The target is the DUF3126 domain-containing protein.

Target sequence: MKPAEIQAVQAHLRRLLGTQKLTIRAAQTRNGPVELLVDGETIGTVDRDDEDGEVAYHITISVLSEDLPLN

Starting minibinder sequence: SNFEEKMIDFFWDLYEEAQARHGPNSPEAEAVRELLTISYESPEGRRAAVEFAGSPEFLRFVELVRNGNPALQAVVERLRQ

The two are predicted to dock like this:
């Protein structure tokens, strides 16, 4: 993802979800994973999809059962 | 824009070149890594990086990265001011 894409998606998600605590962290390498963070903790990834000439950004958030109060 | 896309591709190319020439933890590689960080972290940093890439100072920065110069981090740190 390019700087403008990351910054635009971050601003969009902050507005949509009503928080300034959300950050999209650029990959450490050219094609490495782009991470989604809240309060400095990684909660997911952002993937750019351009399979049919239309660009979409897929947000994957994983919730681990160990983090839930399920007994 | 097309210029910003080519600029970012060049920064990644230069980063990979600096790593190959001087090592992944070299001052040269770290200077280019910082330029990439500035470009990605904010709209203000992105605009500063665009202005820097279009400046005569950038040509000197590229030469210093390729030839090796430990003072390179000071050049990039000025973009944060």

All structures and outcomes here were computed, so each verdict reflects a prediction and not a laboratory measurement.

Design 1, Glu5Asp + Leu64Asp, was predicted to bind more tightly than the starting binder. In the binder's first helix, Glu5 had only grazed the target's Lys2, whereas the shorter Asp5 packed against it, plausibly helped by their opposite charges. Position 64, in the fourth helix, made no lasting target contact with either side chain. Neither mutation could be credited alone, and both were carried forward.

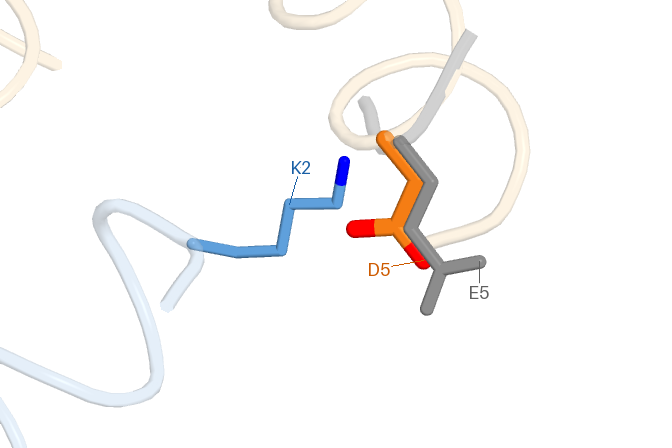
Binder mutation Glu5Asp beside target Lys2, with the old side chain in gray, the new one in orange and target residues in blue. Dashes in these pictures mark polar contacts in a single prediction; only those that persist from model to model count as bonds in the text.

Design 2, Asp5Glu + Tyr40Gln, was predicted to bind more weakly than design 1. Tyr40, in the binder's second helix, had packed against target Lys2, Pro3, Ile6 and Ala26 and hydrogen-bonded to the backbone of Met1. Gln40 kept the Ala26 contact and bonded to the backbone of Ala27, but left the target's N-terminal residues. Binder residues 5 and 9 also let go of Lys2, suggesting that this whole end of the interface had loosened.

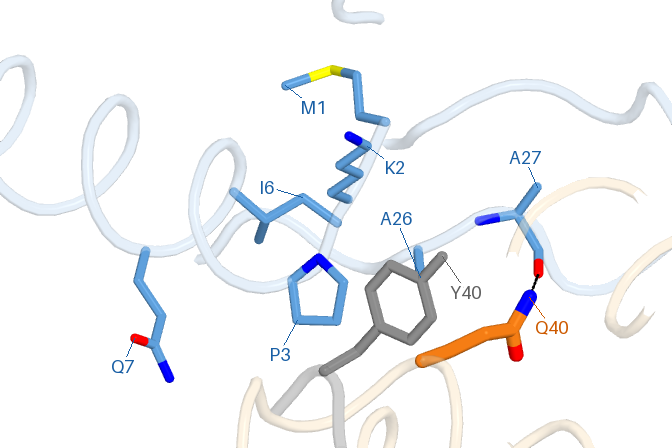
Binder mutation Tyr40Gln with target Met1, Lys2, Pro3, Ile6, Ala26 and Ala27.

With Arg33Gln + Tyr40Asp + Glu41Asp, design 3 was expected to bind much more weakly than design 1, and no reliable complex emerged. All three mutations shortened side chains in the second helix. Binder Arg33 had reached the backbone of target Gln28, while Glu41 had only brushed Gln7. Placing a small, charged aspartate where Tyr40 had covered a largely nonpolar patch was one likely cost.

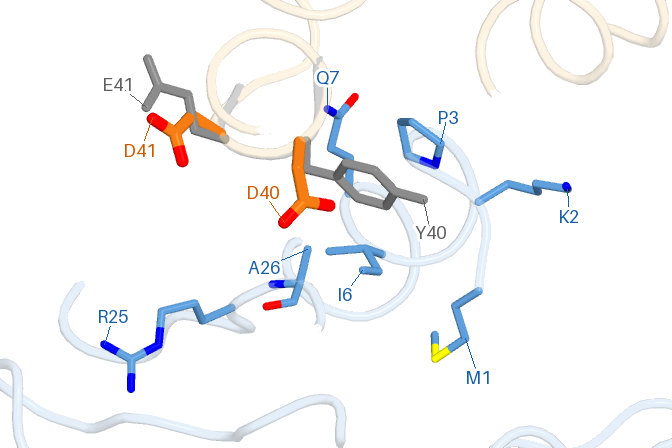
Binder mutations Tyr40Asp + Glu41Asp overlaid on the earlier complex, near target Pro3, Ile6, Gln7 and Ala26.

Design 4 introduced Phe10Arg + Gly54Arg + Asp64Leu, and predicted binding was far weaker. None of these positions held a target residue before or after. Even so, binder Ile8 left target Pro3, binder Asp9 lost its salt bridge to Lys2, and binder Arg46 came close to that like-charged lysine. The effect was presumably indirect, through the binder's fold or overall charge.

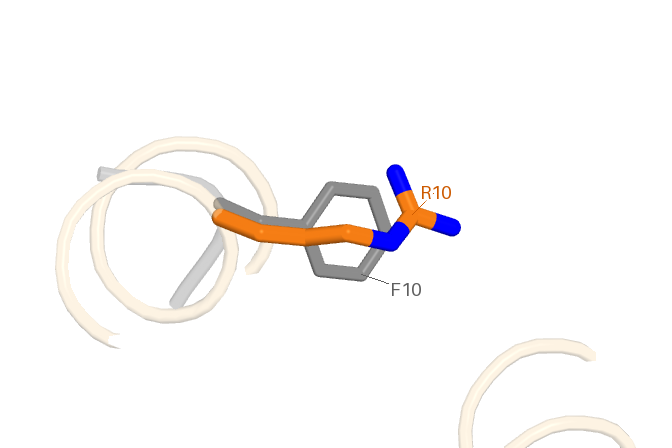
Binder mutation Phe10Arg, with the old binder overlaid on the new complex and no target residue near enough to show.

Design 5, Arg33Thr + Pro43Asn + Arg46His, was also predicted to bind much more weakly, with no dependable placement on the target. In the binder's third helix, Pro43 had rested on target Gln7, and Arg46 had lain against Pro3 and Ala4 while hydrogen-bonding to Gln7. Threonine was probably too short to preserve the bond from position 33 to the target's Gln28 backbone, and removing proline may have loosened the start of the third helix.

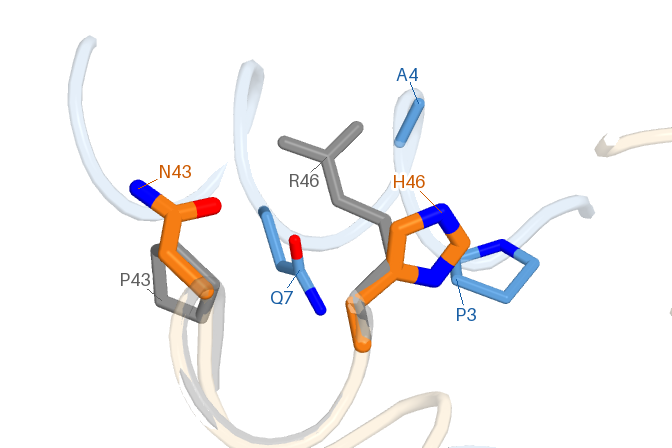
Binder mutations Arg46His + Pro43Asn overlaid on the earlier complex, with target Pro3, Ala4 and Gln7.

For design 6, Asp5Glu + Asp9Ser + Gly54Arg, computed binding was far weaker and the arrangement of the chains was uncertain. Binder Asp9 had linked separate parts of the target, forming a salt bridge with Lys2 and a hydrogen bond from its own backbone to Arg30. Serine could not supply that charge, and the Asp5 that had packed on Lys2 was replaced too. Gly54 had lain outside the interface, although an indirect cost there remained possible.

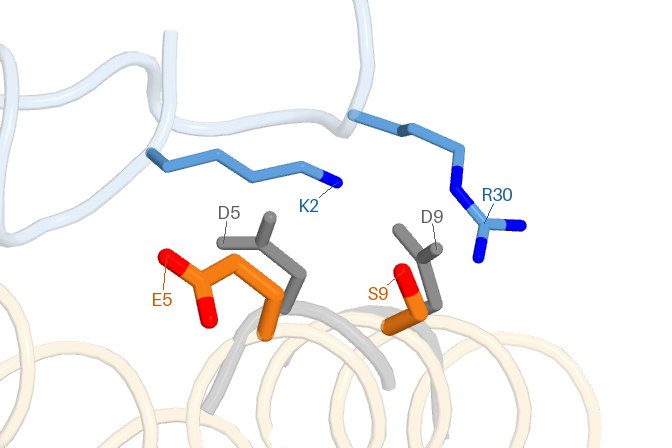
Binder mutations Asp9Ser + Asp5Glu overlaid on the earlier complex, with target Lys2 and Arg30.

Asp5Tyr + Glu16Ile + Glu41Lys gave design 7, which was predicted to bind much more weakly and yielded no trustworthy complex. Binder Asp5 had met target Lys2, Glu16 had formed a salt bridge with Arg30, and Glu41 had sat at the edge of Gln7. Removing these acids and adding a lysine probably made the binder a poorer match for the target's basic side chains.

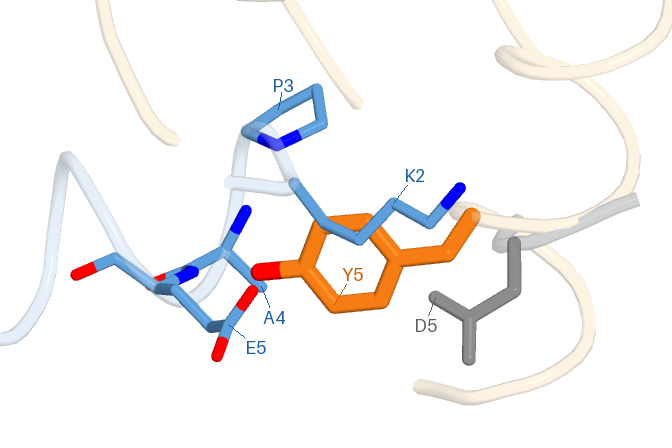
Binder mutation Asp5Tyr overlaid on the earlier complex, with target Lys2, Pro3, Ala4 and Glu5.

Design 8, Asn2Arg + Tyr15Phe + Arg46Leu, was predicted to bind more tightly than design 1. Leu46 kept the packing on target Pro3 but gave up the arginine's contacts with Ala4 and Gln7, including the hydrogen bond. A neutral, nonpolar side chain may have suited a site beside a proline and near the target's positive Lys2. Binder Phe15 skimmed target Gln28 just as the tyrosine had, and position 2 stayed out of contact, so the source of the gain was unclear. All three mutations were kept.

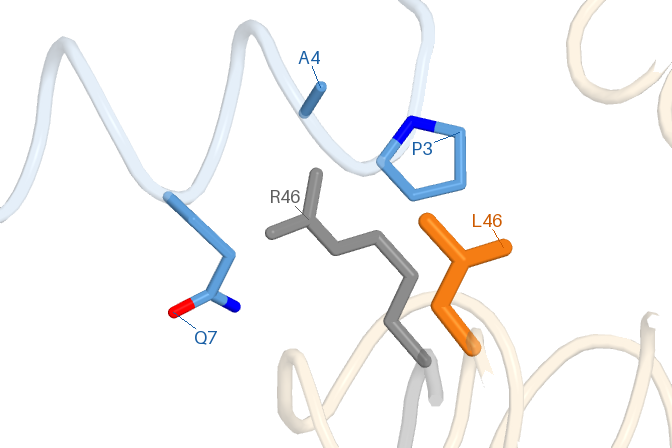
Binder mutation Arg46Leu with target Pro3, Ala4 and Gln7.

In design 9, Trp12Glu + Ser42Thr, predicted binding was much weaker than in design 8, and the binder could not be placed with confidence. Trp12, in the first helix, had spread its rings across the target loop at Gln28, Thr29 and Arg30. Glutamate offered a charge complementary to Arg30 but little of that flat surface. Ser42, in a binder loop, had made only glancing contact with Gln7, making the loss of tryptophan the likelier cause.

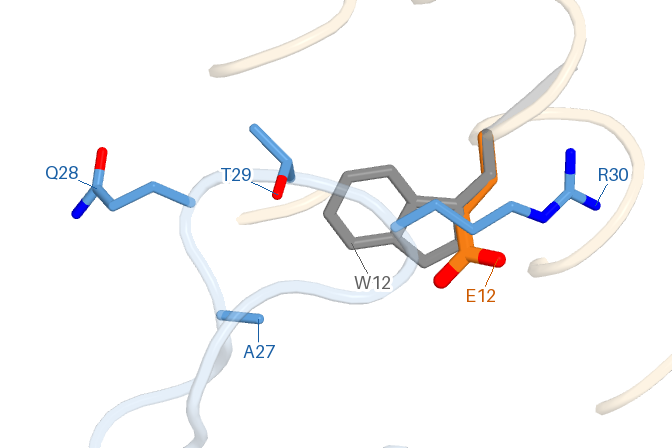
Binder mutation Trp12Glu overlaid on the earlier complex, with target Ala27, Gln28, Thr29 and Arg30.

Design 10 carried Asp5Leu + Asp13Glu + Glu16Met and was expected to bind far more weakly, again without a reliable complex. Binder Asp13 and Glu16 had both formed salt bridges with target Arg30. Methionine removed the charge at position 16, glutamate changed the reach of position 13, and leucine took away the acid beside target Lys2. As in design 7, nonpolar replacements along this acidic face seemed a poor fit.

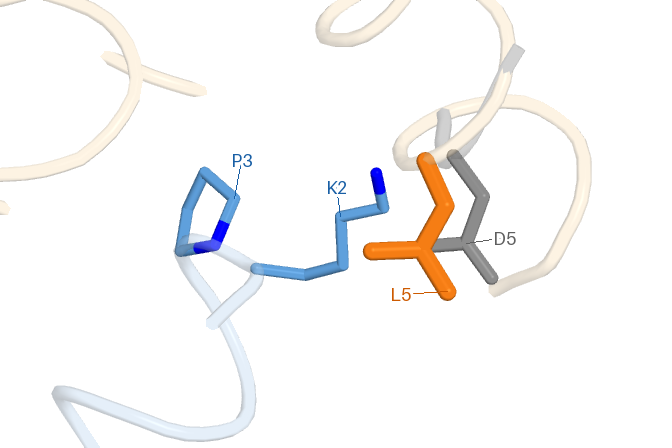
Binder mutation Asp5Leu overlaid on the earlier complex, with target Lys2 and Pro3.

Design 11, Phe15Trp + Tyr40Arg + Glu41Gln, was predicted to bind about as tightly as design 8. Arg40 abandoned the tyrosine's packing and hydrogen-bonded to the backbone of target Ala27, while the binder's first helix lost contacts with Lys2 and Pro3. Meanwhile, Gln41 bonded to the target backbone at Ile24 and Ala26 and used its own backbone to bond to Gln7, and Trp15 packed on Thr29. These gains apparently offset the losses. Design 8 remained the best design so far.

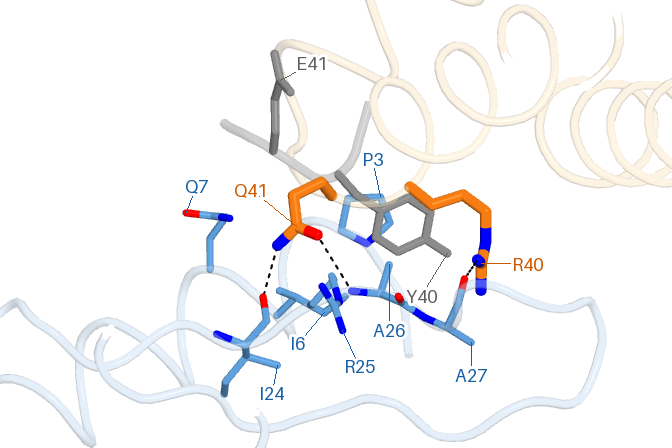
Binder mutations Tyr40Arg + Glu41Gln with target Pro3, Ile6, Gln7, Ile24, Ala26 and Ala27.

Design 12, Lys6Glu + Pro24Lys + Val62Ala, was predicted to bind more tightly than design 8. These positions, in the first helix, a loop and the fourth helix, had no persistent target contact before or after, yet the interface adjusted. Binder Trp12 shifted from target Gln28 to Ala27, Phe15 packed on Gln28, and Gln19 hydrogen-bonded to the Gln28 backbone. Binder Asp5 and Asp9 gave up their hold on Lys2. A better fit around the target loop may have outweighed that loss, though the contacts did not reveal which mutation caused it. All three were carried forward.

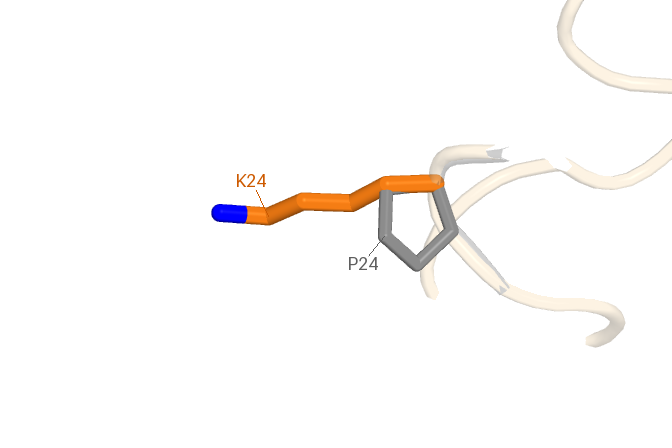
Binder mutation Pro24Lys, with the old binder overlaid on the new complex and no target residue near enough to show.

With Trp12Phe + Gln19Lys, design 13 was predicted to bind much more weakly than design 12. Phe12 still lay on the target loop, but touched Gln28 in place of Ala27, and Lys19 lost the hydrogen bond to the Gln28 backbone. Binder Phe15 also left Gln28, and Glu16 parted from Arg30. Renewed contacts with target Lys2 did not compensate, suggesting that the grip on the loop mattered more.

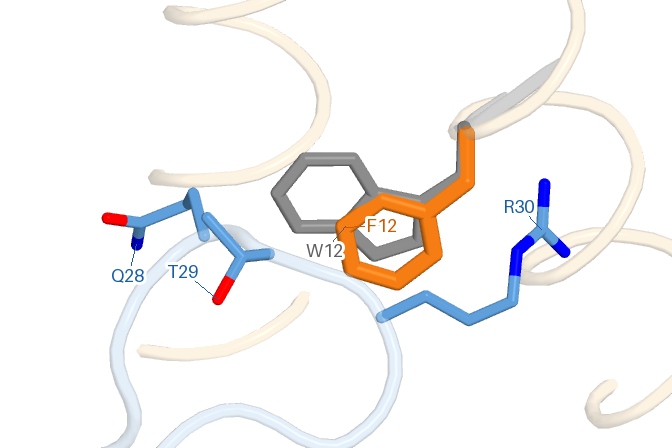
Binder mutation Trp12Phe with target Gln28, Thr29 and Arg30, the old binder overlaid on the new complex.

Design 14, Arg33His + Glu41Arg, had far weaker predicted binding. In the best design so far, binder Arg33 lay along target Arg25, Ala26 and Gln28, bonded to the Ala26 backbone and formed a salt bridge with Glu35, which perhaps offset the nearby positive charge of Arg25. The shorter His33 touched Gln28 and bonded to the Ala27 backbone, but made no salt bridge. Binder Glu41 had packed on target Ile24 and bonded through its backbone to Gln10, whereas Arg41 merely brushed Gln7.

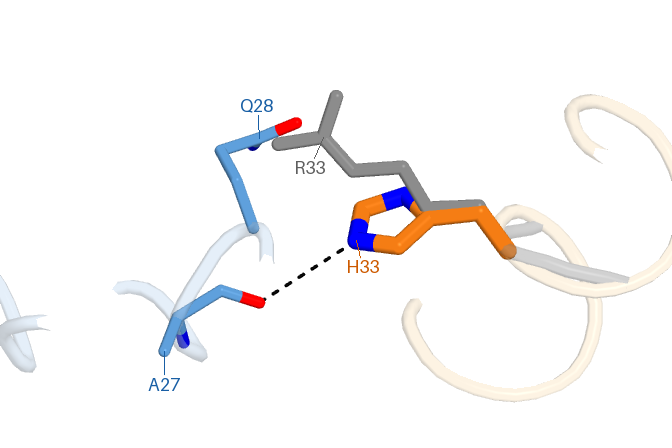
Binder mutation Arg33His with target Ala27 and Gln28, the old binder overlaid on the new complex.

Phe10Arg + Ala49Leu + Leu59Ala made up design 15, which was predicted to bind more weakly. None of these residues engaged the target directly, but binder Ile8 lost target Pro3, Thr37 lost Ile24 and Tyr40 lost Lys2. Binder Ser39 gained contacts with Pro3 and Gln7, and Tyr40 with Ile24. The changes in size and polarity may have altered how the binder's helices packed together. Phe10Arg had also accompanied weaker predicted binding in design 4, but was never tested alone.

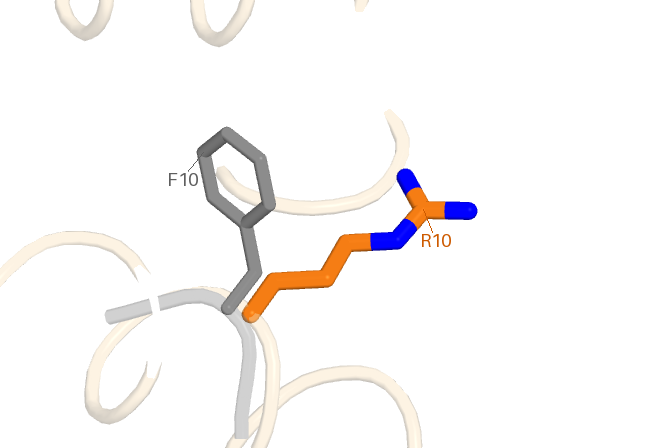
Binder mutation Phe10Arg, with no target residue near enough to show.

Design 16, Asp5Asn + Tyr40Phe, was expected to bind much more weakly than design 12. Phe40 kept the tyrosine's contacts with target Lys2, Pro3, Ile6, Gln7 and Ala26, and Asn5 packed on Lys2, which Asp5 had by then only grazed. The losses appeared at the target loop, where binder Trp12 left Ala27 and both Phe15 and Gln19 left Gln28. Local contacts did not explain why removing a charge and a hydroxyl group cost so much.

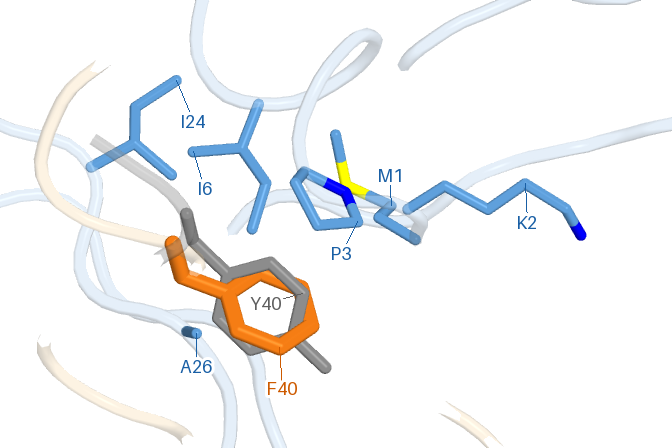
Binder mutation Tyr40Phe with target Met1, Lys2, Pro3, Ile6, Ile24 and Ala26.

For design 17, Ser39Asp + Tyr40Met, predicted binding was far weaker and the binder shifted on the target. Met40 retained only the contact with target Ala26, while Asp39, like the serine, hardly reached Pro3. Binder Ile8, Trp12 and Phe15 lost their contacts with Pro3, Ala27 and Gln28, respectively. A flexible chain apparently did not fill the space as the ring had, although the added charge could have contributed.

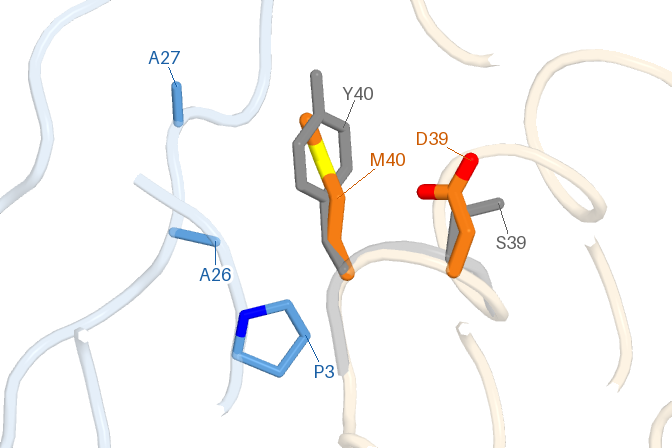
Binder mutations Tyr40Met + Ser39Asp with target Pro3, Ala26 and Ala27, the old binder overlaid on the new complex.

Design 18, Asp9Arg + Arg33Lys + Leu36Trp, was predicted to bind much more weakly, and no convincing complex formed. Binder Asp9 had been paired with target Arg30, so arginine would have turned attraction into repulsion. Lys33 kept a positive charge but lacked the flat guanidinium group of the arginine that had linked target Ala26 and Glu35. Leu36 had only just reached Ala26, and tryptophan may have crowded that site.

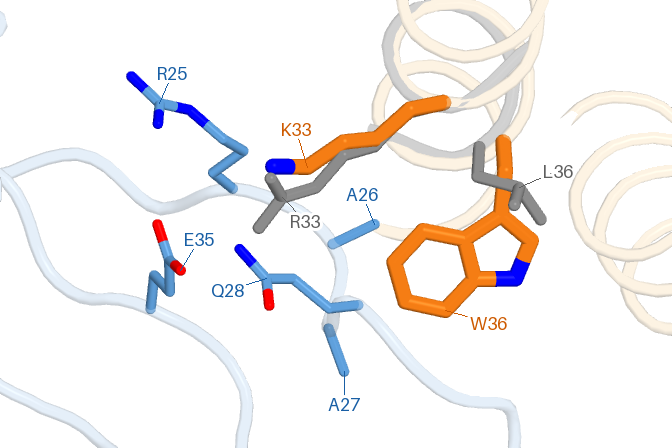
Binder mutations Arg33Lys + Leu36Trp overlaid on the earlier complex, with target Arg25, Ala26, Ala27, Gln28 and Glu35.

The best overall was design 12, which was predicted to bind far more tightly than the starting binder and had a confidently modelled interface. It carried Asn2Arg + Glu5Asp + Lys6Glu + Tyr15Phe + Pro24Lys + Arg46Leu + Val62Ala + Leu64Asp.

Final sequence: SRFEDEMIDFFWDLFEEAQARHGKNSPEAEAVRELLTISYESPEGLRAAVEFAGSPEFLRFAEDVRNGNPALQAVVERLRQ

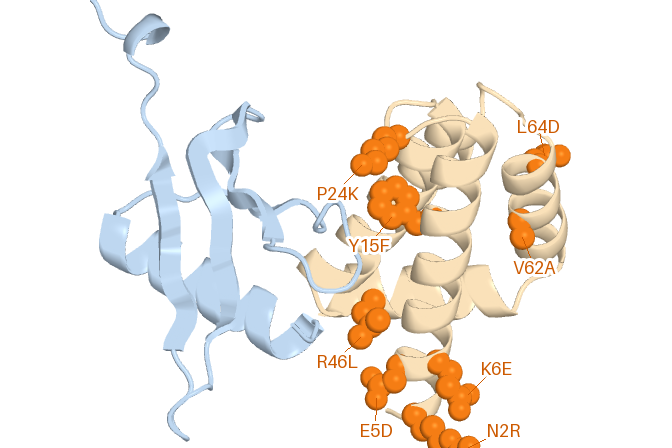
The whole final complex, with the target in pale blue, the binder in pale orange and side chains that differ from the start as orange spheres.

The predictions favored a binder whose first helix gripped the target loop from Ala27 to Arg30. This called for acids at binder positions 9, 13 and 16 around Arg30, tryptophan at 12 across the loop, an aromatic ring at 15 and glutamine at 19 for the Gln28 backbone. In the second helix, they favored Arg33 reaching target Ala26 and Glu35, Thr37 and Glu41 against Ile24, and Tyr40 over Pro3, Ile6 and Ala26. Binder Ile8 on Pro3 and Pro43 on Gln7 completed the interface, with aspartate at 5 and leucine at 46 retained nearby.

The predictions disfavored stripping acids from the first helix, shrinking Trp12, replacing Arg33 and putting arginine at 10 or 54. Replacing Tyr40 was tolerated only once, as arginine alongside Trp15 and Gln41. Because every design combined mutations, these preferences were inferences from combinations, and even positions away from the target could change how the binder was predicted to sit.